Reading a GreA/GreB-family site: a nanobody self-test

One aspartate stands out at this site: it is the only acidic residue in a patch made mostly of nonpolar side chains, with an arginine beside it and two glutamines on a nearby helix. The target is a transcription elongation factor GreA/GreB C-terminal domain-containing protein from Caulobacteraceae, and the binder is a nanobody. Structures and binding outcomes alike are computed from models, not measured, so whether any of these designs really binds is unknown.

Target sequence: MFTRPPVYALADDVPKLQVLAQRSERDAPGAVLFAEEFDRLCVLSHGGKDPFVRPGSWLTYRDLRTKEERRVRLSHPGDGDQGADDVSMLSPLGAALIGLMEDAIFRWSEADGRLRAIKVVSIET

Starting nanobody sequence: QVQLVESGGGLVQPRGSLRLSCAASGFTFSNYLMSWYRQAPGKEREMVSTINPSGSTTNYSDSVKGRFTISRDNAKNTVYLHMNSLKPEDTAVYYCNALGLDNSPWGQGTQVTVSS

Structure prediction before any mutation:
Amino acid sequence: MFTRPPVYALADDVPKLQVLAQRSERDAPGAVLFAEEFDRLCVLSHGGKDPFVRPGSWLTYRDLRTKEERRVRLSHPGDGDQGADDVSMLSPLGAALIGLMEDAIFRWSEADGRLRAIKVVSIET
Amino acid sequence: QVQLVESGGGLVQPRGSLRLSCAASGFTFSNYLMSWYRQAPGKEREMVSTINPSGSTTNYSDSVKGRFTISRDNAKNTVYLHMNSLKPEDTAVYYCNALGLDNSPWGQGTQVTVSS
């Protein structure tokens, strides 16, 4: 049985995350996962030396099944340009990434029963 | 309309214990992260502890870790801070707050004084 890694948030980011956890658009494909991860957040008053994925973070993750790495930006739904590298916090991938530290591995099941696993390779500061 | 009312403070000897309560109204309490802050004279308000909406995940500042316990009762719209092994440096006014609630007011707080 595998447990999810710790997830973190700065207190200053909590208002934005709270809105997403409560939106009527909870039918978005990652909304259930996002609400689960929001409920797991360890809230910090200020950052330490180790980075974690925040709203607006640029990061590189590795898909552990395909071994492909992608550089992406974790974005608020509806913010700015929805470029090819933007990953919405309410997508399954975005919900999996929020609050993870570097080297964290997150596993989840998609609606069709497929297992996904990703690793956070690096977070840009 | 949003109200947060802290209670349970008092004068206590070092190594003593207190339980603080914060009664909340005017919002859907069970949806919000709740926190305790404290402010000593001449210092800025600092976060002491947080608790997630379900009550399953808590966090503590280094200065209180192992001594304080945060909990909540969503049926009573109340968050608690159980303080053990109190030290003079814990002397402060204690406040609760609903993280993520726009324009969340601060209550009057409850005074905790730890003396010899």
């Amino acid at each position: 049985m595998f447990t999810r890694p710790p997830v973190y948030a700065l207190a200053d980011d909590v208002p934005k995350l709270q809105v997403l956890a409560q939106r009527s658009e909870r039918d978005a494909p990652g909304a259930v996962l996002f609400a689960e991860e929001f409920d797991r957040l360890c809230v910090l008053s200020h950052g330490g030396k180790d980075p974690f994925v925040r709203p607006g973070s640029w990061l590189t993750y590795r898909d552990l099944r395909t071994k492909e790495e992608r550089r992406v930006r974790l974005s608020h739904p509806g913010d700015g340009d929805q470029g090819a590298d933007d990953v919405s916090m309410l997508s399954p991938l975005g919900a999996a990434l929020i609050g993870l530290m570097e080297d964290a591995i997150f596993r989840w099941s998609e609606a069709d029963g497929r297992l996904r696993a990703i690793k956070v390779v690096s977070i840009e500061t | 309309q949003v109200q947060l009312v802290e209670s349970g403070g008092g004068l206590v000897q070092p190594r003593g214990s207190l339980r603080l309560s914060c009664a909340a109204s005017g919002f859907t309490f069970s949806n919000y992260l709740m926190s305790w802050y404290r402010q000593a004279p001449g210092k800025e308000r600092e976060m002491v502890s947080t608790i997630n909406p379900s009550g399953s995940t808590t966090n503590y500042s280094d200065s209180v870790k192992g001594r304080f316990t945060i909990s909540r009762d969503n049926a009573k719209n109340t968050v608690y801070l159980h303080m053990n092994s109190l030290k003079p440096e814990d002397t402060a006014v204690y406040y609760c707050n609903a993280l993520g609630l726009d324009n969340s007011p601060w209550g009057q707080g409850t005074q905790v004084t730890v003396s010899s």

Residues are numbered sequentially along each chain, not by an antibody scheme. The aspartate is target D39. In the starting model, the binder's N52 and S54, both in CDR2, hydrogen-bond to it. Nearby, CDR1 residue L33 packs against target V14, F38 and V43, while the backbone of N31 hydrogen-bonds to target Q18. This starting nanobody is the reference until a design replaces it.

What happens with the substitution N59R? N59 sits in CDR2, where it packs against target C42 and its side chain hydrogen-bonds to the backbone of V43.

Prediction: the modelled interaction gets much weaker, and the reference stays as it is. The model gives no reliable placement for R59, so its new contacts cannot be read. A likely reason is that a long, charged side chain replaces a compact, neutral one that already has a polar partner.

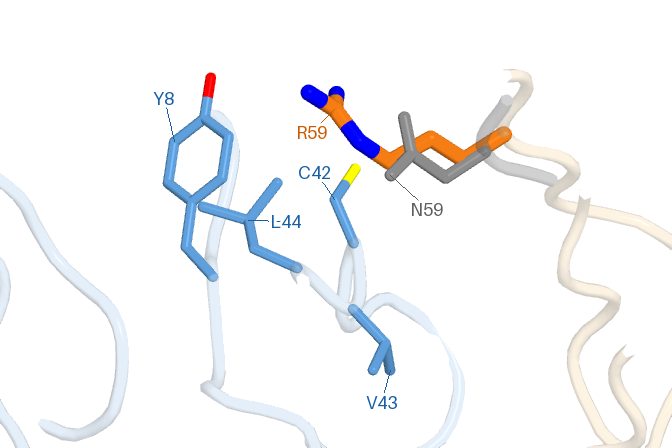
Close-up of N59R, old side chain gray and new one orange, with target residues Y8, C42, V43 and L44 in blue. In every panel, a dashed line is a polar contact in that particular model; the text goes by what most predictions agree on, which may be fewer bonds.

What does T50M do? T50 is a CDR2 residue that packs against target V43.

Prediction: computed binding goes down sharply, so T50 is kept. No trustworthy pose emerges for M50. Methionine is longer than threonine and lacks its hydroxyl, and either difference may matter here.

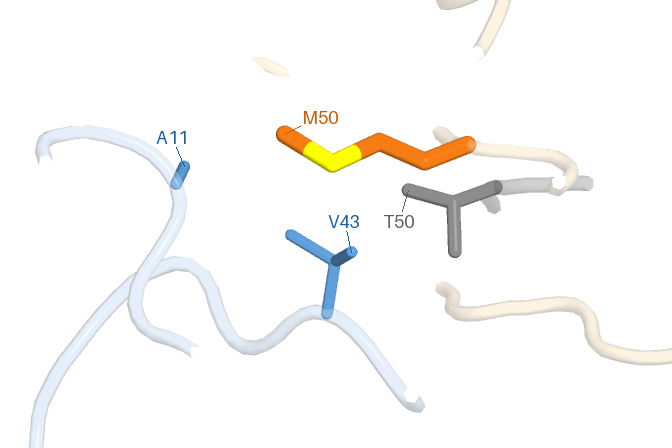
Close-up of T50M with target residues A11 and V43.

How does the paired substitution T50S/S54G fare? Both positions are in CDR2. T50 packs against target V43, while S54 hydrogen-bonds to D39 through both its backbone and its side chain.

Prediction: the pair is strongly disfavored by the calculation, and neither change is carried forward. The new contacts are too uncertain to interpret. Glycine has no side chain with which to keep the S54 side-chain bond to D39, which probably contributes, but the design cannot show how much of the loss belongs to each substitution.

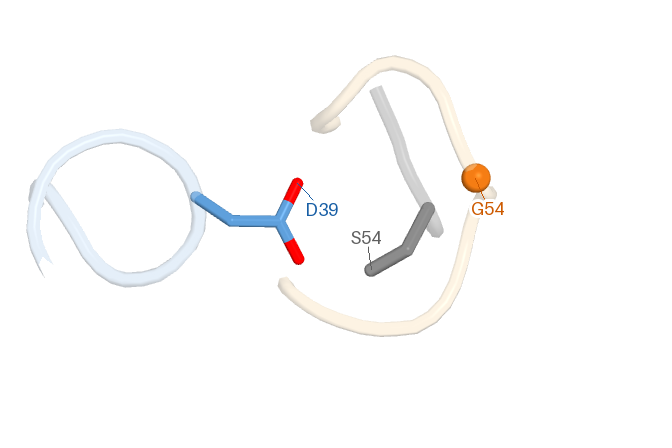
Close-up of the S54G part of T50S/S54G, with target residue D39.

What if N59 becomes leucine, N59L? The reference still has N59 packing against target C42 and hydrogen-bonding through its side chain to the backbone of V43.

Prediction: predicted binding is greatly reduced, and N59 remains. L59 has no dependable modelled position. Leucine's side chain cannot hydrogen-bond, so the link to V43 is presumably lost; with N59R also disfavored, the site seems to suit a compact, neutral polar residue.

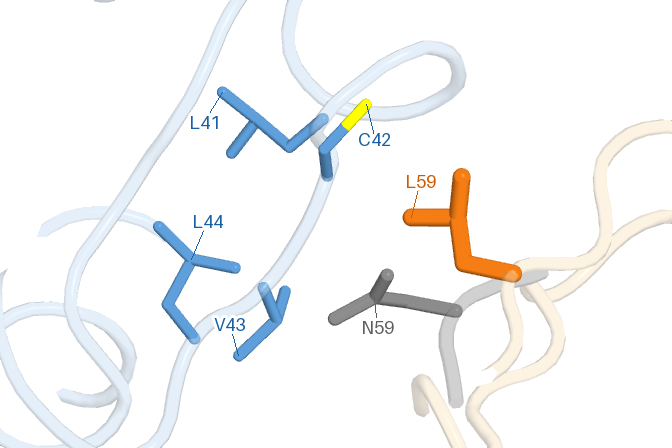
Close-up of N59L with target residues L41, C42, V43 and L44.

What does L33F change? L33, in CDR1, packs against target V14, F38 and V43.

Prediction: the modelled interaction gets stronger, and L33F joins the reference. F33 packs against F38, L41 and V43, gaining L41 but giving up V14. Elsewhere, binder P53 loses its packing against F38. The likely benefit is a larger, aromatic surface set against nonpolar neighbors.

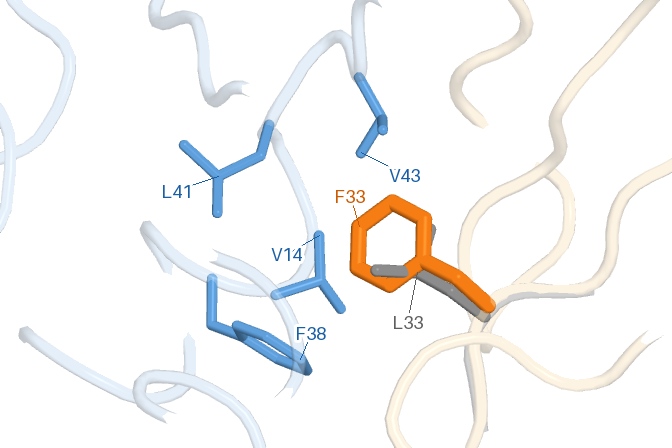
Close-up of L33F with target residues V14, F38, L41 and V43.

What follows from T57V? T57 lies in CDR2 and, in the current reference, packs against target C42.

Prediction: this substitution is predicted to stabilize the complex by a large margin, so the reference now carries L33F and T57V. V57 packs against both R40 and C42. Replacing a hydroxyl with a methyl group makes the side chain fully nonpolar, which plausibly suits this packing.

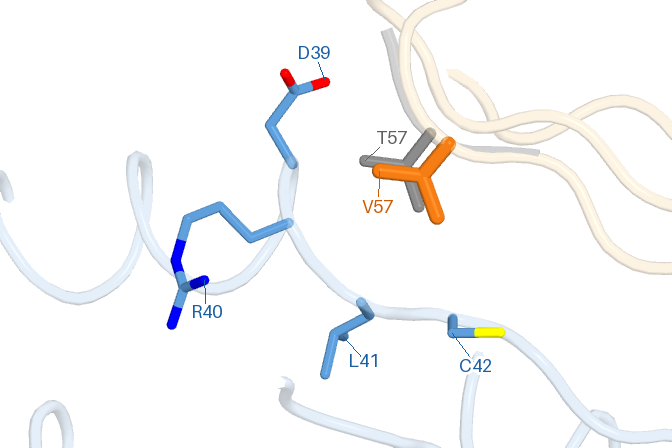
Close-up of T57V with target residues D39, R40, L41 and C42.

What is the effect of L99Y? L99 is in CDR3, where it packs against target V14.

Prediction: predicted binding is reduced by a wide margin, and L99 stays. The model cannot place Y99 with confidence. Tyrosine brings a bulkier ring and a polar hydroxyl to a position that had a purely nonpolar contact, a plausible source of the trouble.

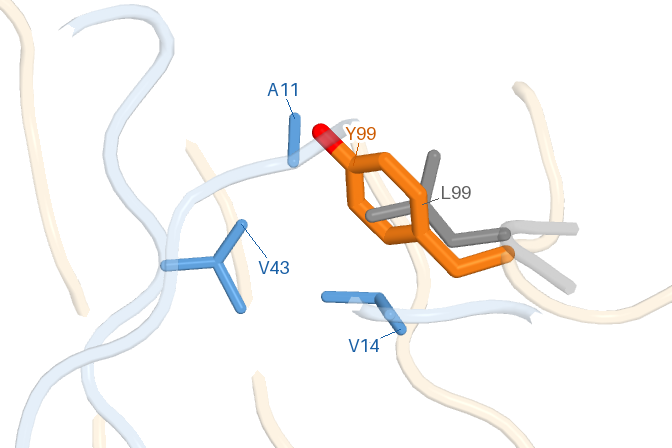
Close-up of L99Y with target residues A11, V14 and V43.

And L99Q, at the same CDR3 position? The residue being replaced is again the leucine that packs against target V14.

Prediction: the calculation predicts a severely destabilized complex, and the reference is unchanged. Q99 also lacks a reliable pose. Glutamine is not much larger than leucine but is polar, so polarity beside V14 is a reasonable explanation that fits both substitutions tried here.

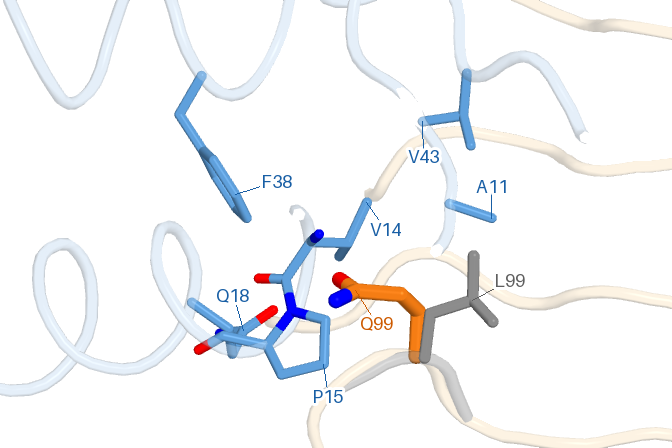
Close-up of L99Q, the variant laid onto the earlier design's pose, with target residues A11, V14, P15, Q18, F38 and V43.

What does V57F do? V57 is the CDR2 valine now in the reference, packing against target R40 and C42.

Prediction: computed binding drops steeply, and V57 is retained. Where F57 would settle is unclear. Phenylalanine is nonpolar like valine but much larger, so size rather than polarity is the likelier problem.

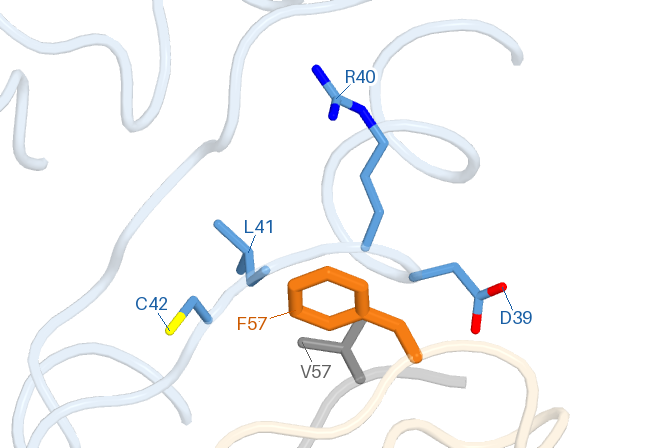
Close-up of V57F with target residues D39, R40, L41 and C42.

What happens with G100L? G100 is a CDR3 glycine that makes only slight contact with target P15 and Q18.

Prediction: the design is heavily disfavored by the calculation, and G100 is kept. L100 still has only a light contact with P15, while binder F33 gains packing against V14 and binder L101 gains packing against P15. These contacts do not explain the loss; the added bulk may carry a cost they do not show.

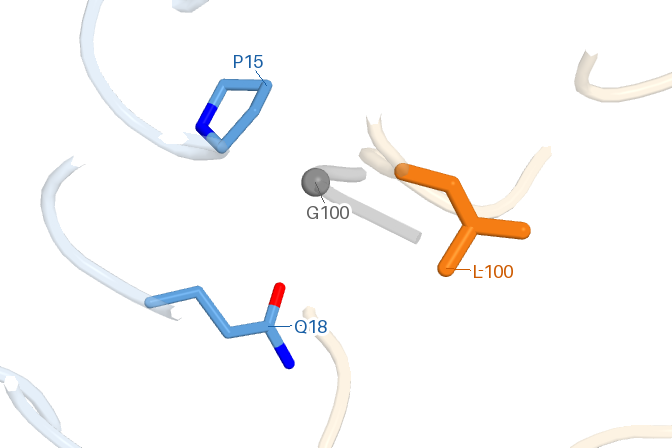
Close-up of G100L with target residues P15 and Q18.

How does the CDR1 pair N31T/Y32F perform? N31 hydrogen-bonds to target Q18 through its backbone. Y32 packs against Q18 and also hydrogen-bonds to Q22.

Prediction: predicted binding is improved, and both substitutions enter the reference alongside L33F and T57V. T31 keeps the backbone bond to Q18, and F32 keeps its packing there but no longer bonds to Q22. The gain therefore comes despite a lost hydrogen bond, and the contacts do not say why. Because the changes arrive together, neither can be given the credit.

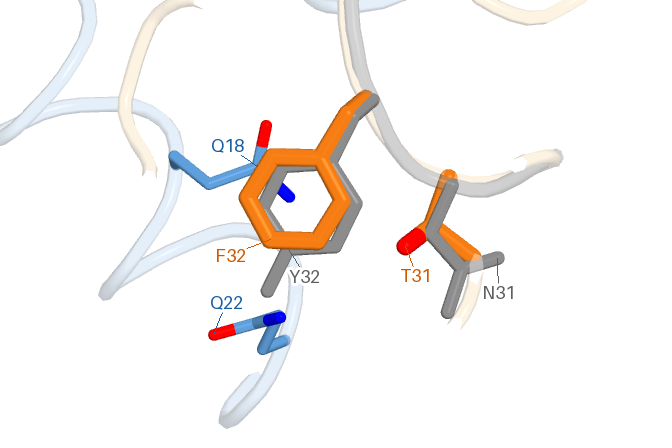
Close-up of N31T/Y32F with target residues Q18 and Q22.

What does D102P/S104A do? Both residues are in CDR3, and neither makes a lasting contact with the target.

Prediction: predicted binding is essentially unchanged, and the reference keeps D102 and S104. P102 and A104 make no lasting target contact either, which probably accounts for the small effect.

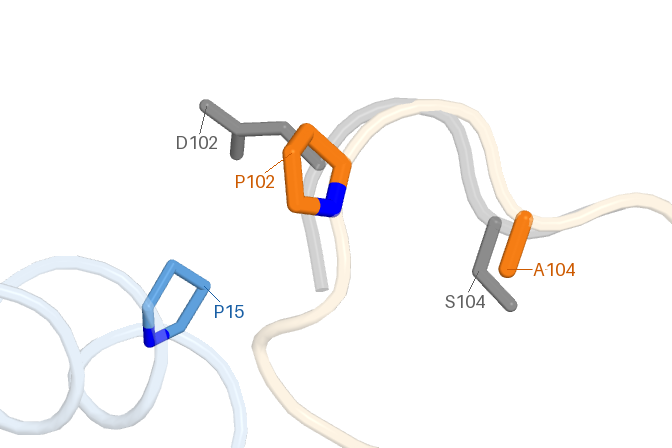
Close-up of D102P/S104A with target residue P15.

What about G100N? In the current reference, G100 lies lightly against target V14, P15 and Q18.

Prediction: the modelled interaction becomes far weaker, so the glycine remains. Yet N100 packs against V14 and Q18 and hydrogen-bonds to Q18. Around it, binder F32 loses its packing on Q18, and L99 exchanges V14 for V43. One inference that also fits G100L is that any side chain here adds bulk where the reference has none, disturbing more than it gains.

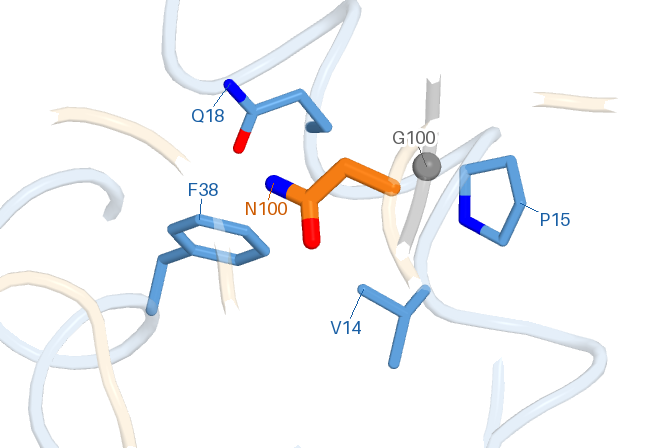
Close-up of G100N with target residues V14, P15, Q18 and F38.

What is the result of N103D/S104A? These CDR3 residues have no stable contact with the target.

Prediction: computed binding holds level, and neither substitution is adopted. D103 and A104 also remain without stable target contacts, so there is little at the interface for them to alter.

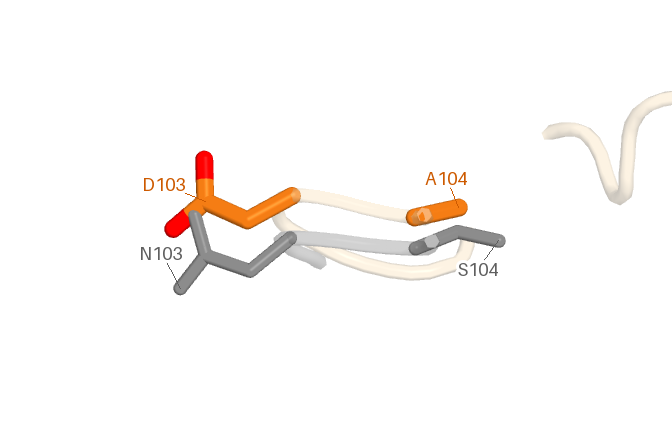
Close-up of N103D/S104A, with no target residue close enough to be drawn.

And N103D alone? N103 again starts without a steady partner on the target.

Prediction: the calculation finds no meaningful difference, and the reference keeps N103. D103 gains no steady contact. The added negative charge seems to matter little at a position that does not engage the target.

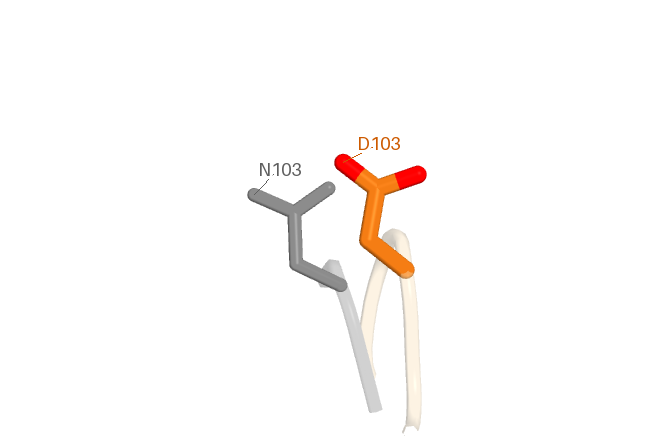
Close-up of N103D, with no target residue close enough to be drawn.

The overall best design is the starting nanobody with N31T, Y32F, L33F and T57V. Its predicted binding is far better than that of the start, and its modelled interface is confident.

Best design sequence: QVQLVESGGGLVQPRGSLRLSCAASGFTFSTFFMSWYRQAPGKEREMVSTINPSGSVTNYSDSVKGRFTISRDNAKNTVYLHMNSLKPEDTAVYYCNALGLDNSPWGQGTQVTVSS

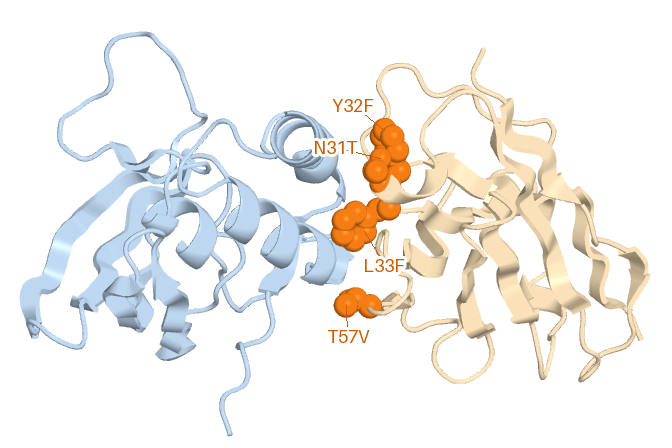
The whole final complex, target pale blue and binder pale orange, with the side chains that differ from the start shown as orange spheres.

What does this target want from a binder? The predictions favor a broad aromatic residue at 33, set against target F38, L41 and V43, and a mid-sized nonpolar one at 57, against R40 and C42. Valine is preferred to threonine there, while phenylalanine appears too large. At 59 they favor asparagine, which packs on C42 and bonds to the V43 backbone; both a long charged side chain and a nonpolar one are disfavored. At 99 they favor leucine against V14 over the polar replacements tried, and at 100 they favor glycine, even when a larger residue gains contacts.

Some lessons are less certain. Threonine at 50 is preferred to methionine, but serine is tested only together with S54G, so the separate value of T50 and S54 in that pair stays open. Keeping S54 is still sensible, since it bonds to D39 in the final model. N52 also bonds there, though no substitution tests it. T31 and F32 are favored as a pair, with the backbone bond to Q18 preserved. The changes tried at 102, 103 and 104 leave predicted binding level, so those positions offer little leverage. Overall, the calculation favors nonpolar packing that fits in size, polar side chains kept where they already have partners, and no added bulk at G100.